Interviewer: A histidine on one of the target's helices sits among a tyrosine, a tryptophan and an isoleucine from the binder. The target is the CRISPR-associated endonuclease Cas2 from Stenotrophomonas, and the binder is a nanobody, with both numbered sequentially along the chains shown.

Target: MALFLVSYDIIEGNSYDAIIDELKRLGAVRTQRSTYFASVTTDSAPGFLQHLKKFVDPEDRLMVIKLTEKPAHTVGLKGTNAWLEEHFG

Starting nanobody: QVQLVESGGGVVQTGDSLMLSCTVSGHTSSIYWAGWFRQTPRKQREFVAAITDTGVITIYGNSVKGRFTVSRDNAKNMVYLRMNSLKPEDTAVYFCAVSRNPRASVRTRDDYDYWGQGTQVTVSS

How is each design judged?

Designer: Against the parent sequence, meaning the best design so far. Structures and outcomes alike are computed predictions about the interface, not measurements.

Interviewer: What happens with valine in place of Arg103, in the binder's CDR3?

Designer: The design underperforms badly in silico, so the parent stays. Arginine lies against the target's Ala18 and Phe55 and hydrogen-bonds to the backbone of Lys54. With valine, no reliable binding pose emerges, plausibly because it has neither the reach nor the donor group.

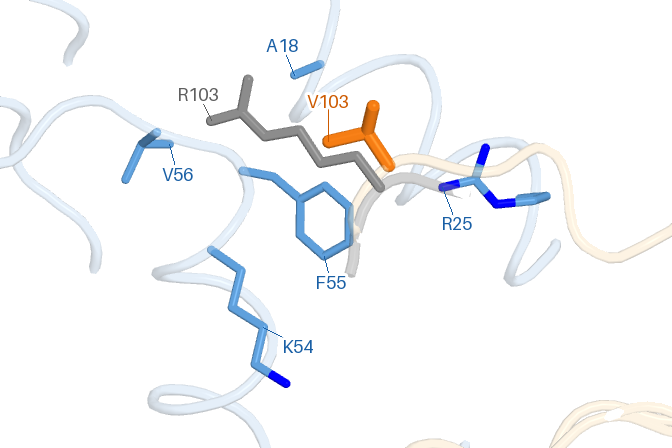
Valine in place of Arg103 near the target's Ala18, Lys54 and Phe55, with the old side chain gray, the new one orange and target residues blue. Only one of the repeated predictions is pictured each time, with dashes for its possible hydrogen bonds; a bond that most other predictions lack is treated as absent in the text.

Interviewer: And lysine in place of Ile57, in CDR2?

Designer: The predicted effect is strongly negative. Isoleucine nestles among the target's Leu26, Val40, Phe48 and His51, whereas the lysine design cannot be placed with confidence. Burying a charge in that largely hydrophobic patch is probably costly.

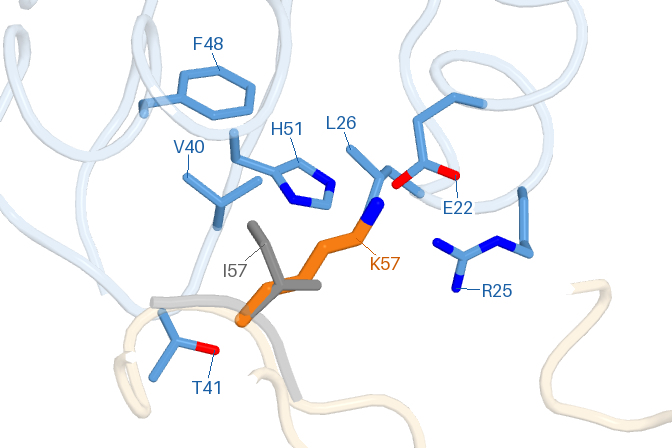
Lysine in place of Ile57, overlaid on the parent's pose beside the target's Leu26, Val40, Phe48 and His51.

Interviewer: What about tryptophan in place of Tyr32, in CDR1, with aspartate in place of Gly55, in CDR2?

Designer: That pair falls far below the parent in silico. Tyr32 hydrogen-bonds to the target's His51 and rests against both it and Lys54, while Gly55 only grazes Thr41. The new pose is uncertain, and either the larger ring or the added charge could be responsible.

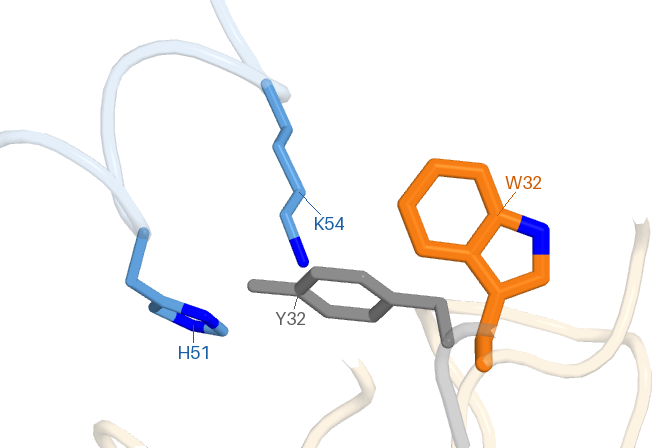
Tryptophan in place of Tyr32, with the target's His51 and Lys54.

Interviewer: How does alanine in place of the binder's Val56 fare?

Designer: It outperforms by a wide margin in silico and becomes the parent sequence. Alanine keeps valine's backbone-to-backbone hydrogen bond and packing with the target's Thr42, but gives up contact with Gly47. Meanwhile, the binder's Thr58 gains packing against Thr41. The smaller side chain may let CDR2 settle more comfortably along this target loop.

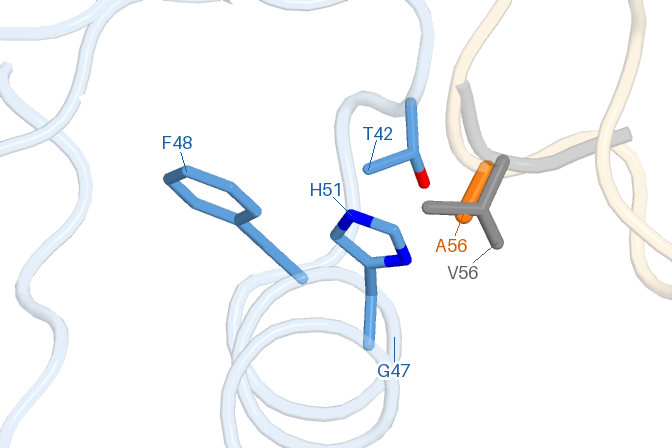
Alanine in place of the binder's Val56, near the target's Thr42 and Gly47.

Interviewer: Suppose we take glycine in place of Ala56 and serine in place of Thr58.

Designer: The predicted effect is negative, and Ala56 stays. Glycine trades the bond and packing with the target's Thr42 for a backbone bond to Thr41. Serine keeps threonine's backbone bond and packing with Thr41 but loses the side-chain bond. The binder's Ile57 also gains Thr42 and loses Leu26, so trimming both residues seems to shift the loop.

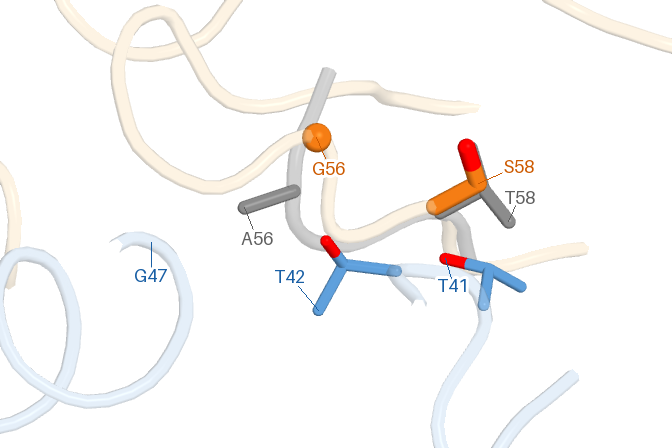
Glycine in place of Ala56 and serine in place of Thr58, with the target's Thr41, Thr42 and Gly47.

Interviewer: And serine in place of Thr58 with methionine in place of Ala104, in CDR3?

Designer: This design underperforms the parent in silico. Serine again lacks the side-chain bond to the target's Thr41, and methionine finds no steady partner where alanine brushed Arg25. The binder's Ala56 gains a backbone bond to Thr41 but stops packing on Thr42, and Ile57 again leaves Leu26. The repeated losses suggest that threonine's methyl helps position the loop, though serine is never tested alone.

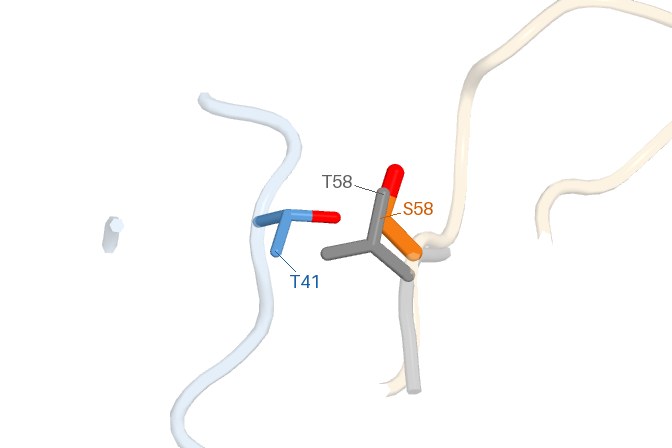
Serine in place of Thr58, beside the target's Thr41.

Interviewer: What comes of isoleucine in place of Tyr32 and serine in place of Thr52, in CDR2?

Designer: A large negative effect is predicted, with no dependable pose. Isoleucine lacks the ring and hydroxyl that tyrosine presents to the target's His51. Thr52 hardly meets that histidine, so the tyrosine mutation is the likelier cause, without being isolated.

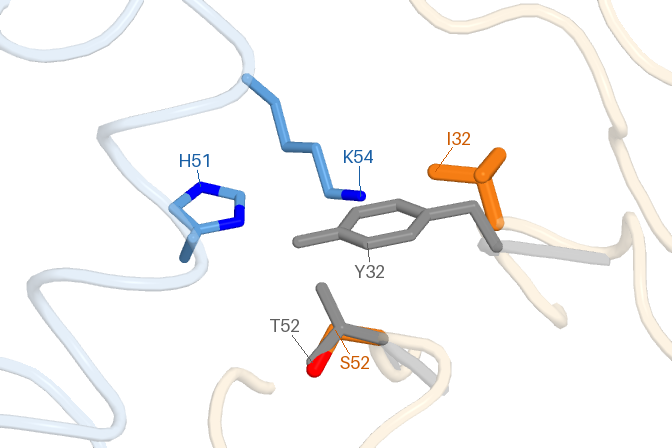
Isoleucine in place of Tyr32 and serine in place of Thr52, overlaid on the parent's pose near the target's His51 and Lys54.

Interviewer: Take alanine in place of Gly55 and isoleucine in place of Val106, in CDR3.

Designer: Together they outperform in silico, and both enter the parent sequence. Ala55, like glycine, only skims the target's Thr41. Isoleucine packs against Arg25, which valine scarcely reaches in the parent. The binder's Ala104 gains a backbone bond to that arginine, while Trp33 loses its contact with it. A better fit around Arg25 is plausible, but the credit belongs to the pair.

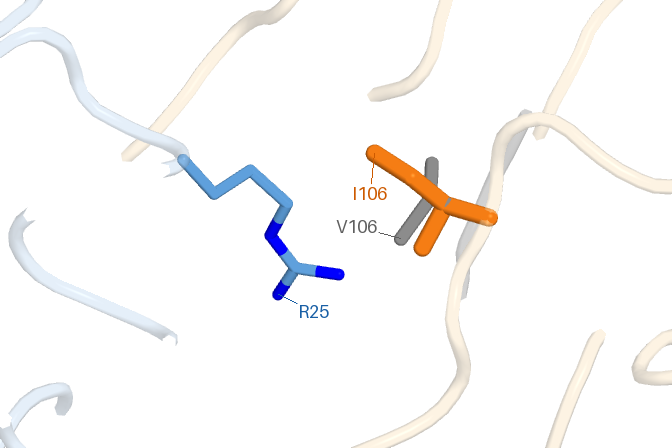
Isoleucine in place of Val106, beside the target's Arg25.

Interviewer: What about valine in place of Thr58 with lysine in place of Arg103?

Designer: In silico, that underperforms severely. Valine retains the backbone bond and packing with the target's Thr41 but has no hydroxyl for the side-chain bond. Lysine still lies on Ala18 and Phe55 but misses the Lys54 backbone. At Arg25, the binder's Trp33 regains contact and Ala104 loses its bond. Similar shape or charge apparently cannot make up for the missing hydrogen bonds.

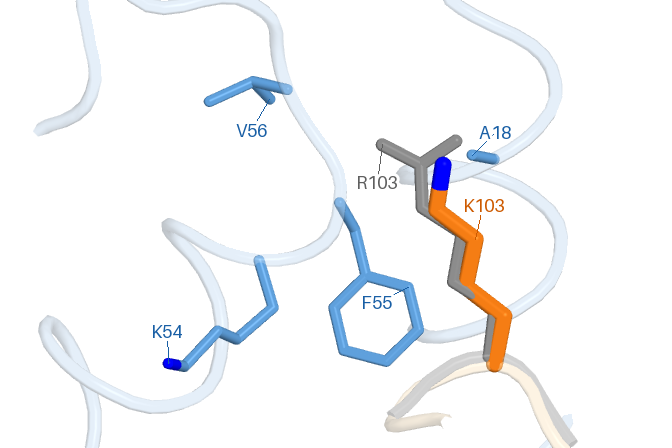
Lysine in place of Arg103, with the target's Ala18, Lys54 and Phe55.

Interviewer: And leucine in place of Ile59, in CDR2, with serine in place of Ala104?

Designer: The predicted effect is positive, making this the parent sequence. Leucine packs on the target's Arg25 as isoleucine did, and serine keeps the backbone bond to it. The binder's Trp33 returns to that arginine as Ile106 moves off. Arginine's long stem suits hydrophobic neighbors, but this exchange of contacts does not clearly explain the gain.

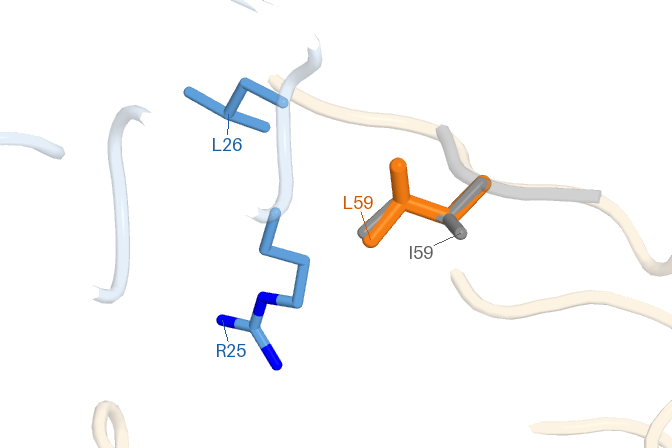
Leucine in place of Ile59, near the target's Arg25 and Leu26.

Interviewer: How about asparagine in place of Ile57 and glutamate in place of Leu59?

Designer: The design underperforms heavily in silico and has no trustworthy pose. Isoleucine filled the patch around the target's Leu26 and Phe48, and leucine lay along Arg25. Glutamate could in principle pair with arginine, but any benefit is hidden here. As with lysine at 57, polarity in the hydrophobic patch is a likely problem.

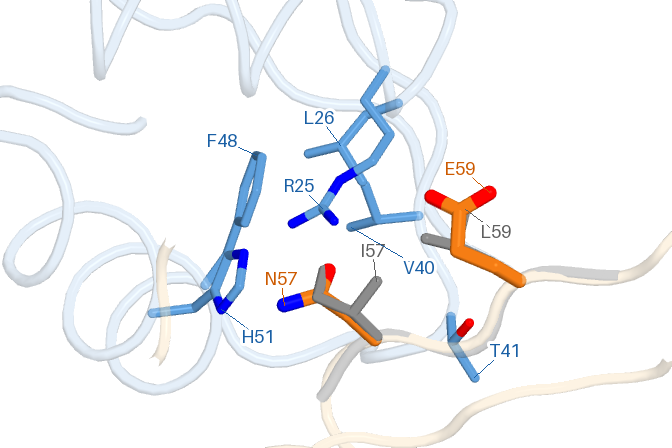
Asparagine in place of Ile57 and glutamate in place of Leu59, overlaid on the parent's pose near the target's Arg25, Leu26 and Phe48.

Interviewer: What if tryptophan in place of Tyr32 comes with valine in place of Thr58?

Designer: The predicted effect is sharply negative, and the pose is again unresolved. The mutations remove the hydroxyls that bond to the target's His51 and Thr41. Each also appears in an earlier poor design, but always with a partner, so their shares remain unknown.

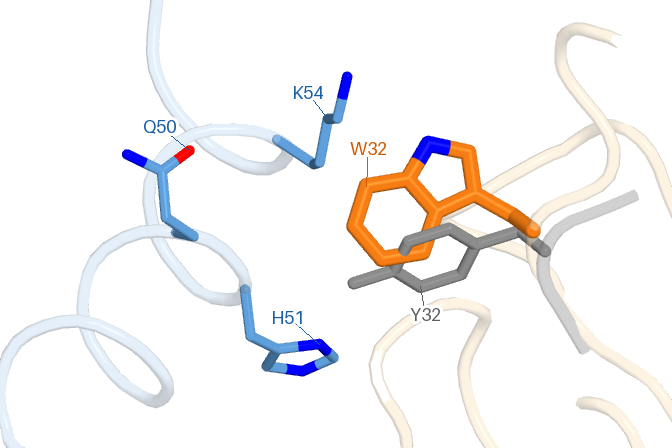
Tryptophan in place of Tyr32, near the target's Gln50, His51 and Lys54.

Interviewer: And lysine in place of Ser104, alone?

Designer: It underperforms in silico, leaving serine in the parent. The backbone bond to the target's Arg25 persists, so the contacts offer no explanation. A long, positively charged side chain may be unwelcome near arginine, but that is conjecture.

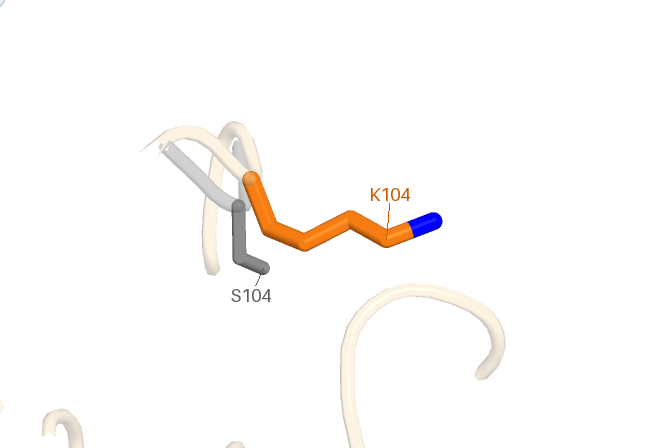
Lysine in place of Ser104, with no target residue close enough to be drawn.

Interviewer: What follows from phenylalanine in place of Tyr32 and threonine in place of Ser105, in CDR3?

Designer: The prediction is a large negative effect. Phenylalanine still rests on the target's His51 and Lys54 but cannot hydrogen-bond to the histidine, and the binder's Trp33 loses His51 too. Position 105 only brushes Arg25 either way. That points toward tyrosine's hydroxyl, although threonine may contribute.

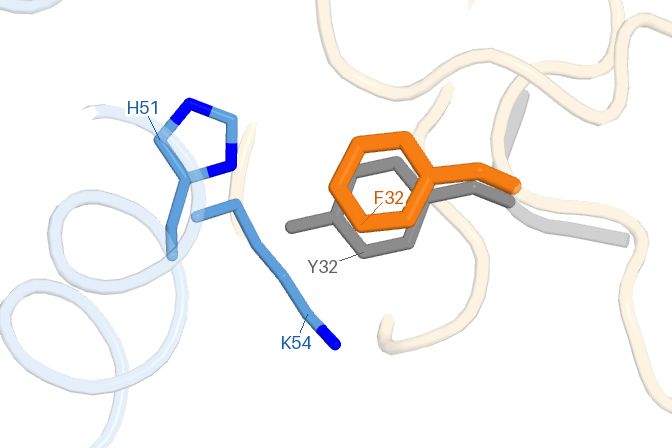
Phenylalanine in place of Tyr32, with the target's His51 and Lys54.

Interviewer: Consider valine in place of Ala56 with alanine in place of Pro102, in CDR3.

Designer: Those mutations underperform the parent in silico. Valine keeps the contacts with the target's Thr42 and regains Gly47, while alanine packs on Lys54 as proline did. The binder's Trp33 loses His51. The result fits the earlier preference for alanine at 56, though losing proline's rigidity could also matter.

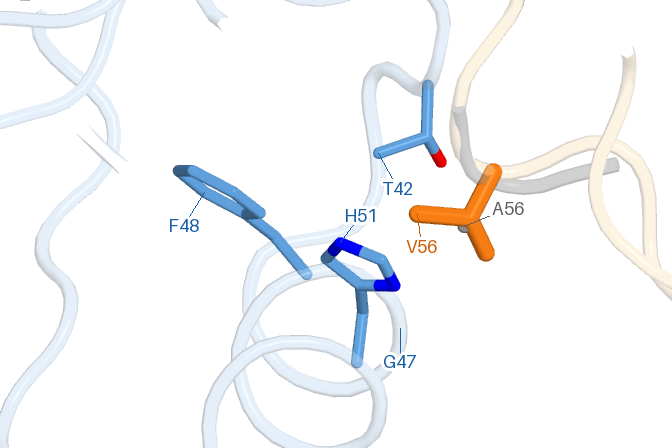
Valine in place of Ala56, near the target's Thr42, Gly47 and His51.

Interviewer: And histidine in place of Ala55?

Designer: Its predicted effect is strongly negative, so alanine stays. Both residues make only glancing contact with the target's Thr41, which leaves the drop unexplained. The bulkier side chain might disturb the shape of CDR2.

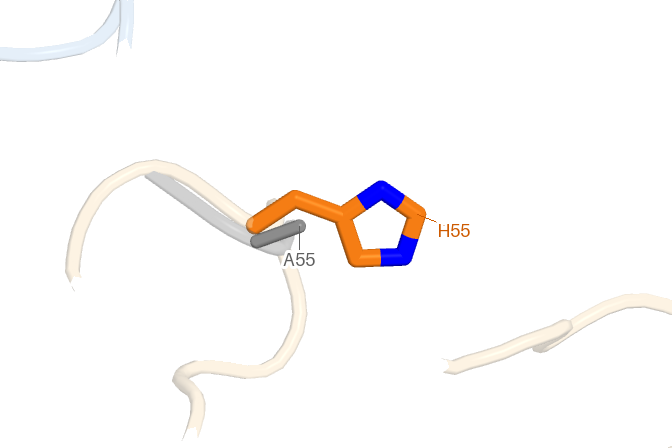
Histidine in place of Ala55, with no target residue near enough to be drawn.

Interviewer: Which design comes out best overall?

Designer: The one carrying Ala55, Ala56, Leu59, Ser104 and Ile106. It far outperforms the starting nanobody in silico, and its interface is predicted with confidence.

Final nanobody: QVQLVESGGGVVQTGDSLMLSCTVSGHTSSIYWAGWFRQTPRKQREFVAAITDTAAITLYGNSVKGRFTVSRDNAKNMVYLRMNSLKPEDTAVYFCAVSRNPRSSIRTRDDYDYWGQGTQVTVSS

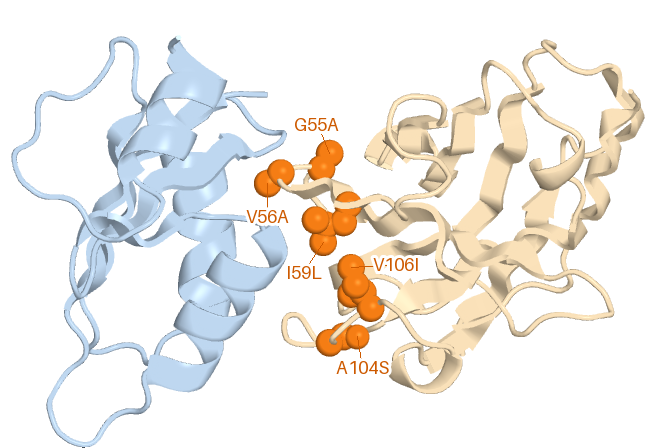
The final complex, with the target pale blue, the binder pale orange and the side chains that differ from the start as orange spheres.

Interviewer: So what does this target want from a binder?

Designer: The predictions favor hydrophobic isoleucine at 57 for the target's Leu26, Val40, Phe48 and His51, and arginine at 103 to span Ala18 and Phe55 and reach the Lys54 backbone. They favor tyrosine at 32 and threonine at 58, whose hydroxyls bond to the target's His51 and Thr41, though the evidence there comes from paired mutations. Alanine at 56 suits the backbone pairing with the target's Thr42. Around the target's Arg25, the preferred combination has Trp33 and Leu59 packing against it and small Ser104 offering a backbone bond, while Pro102 rests on the target's Lys54.

The predictions argue against polar or charged residues at 57, bulk at 55, 56 or 104, and mutations that sacrifice the hydrogen bonds from 32, 58 or 103, even when the replacement looks conservative.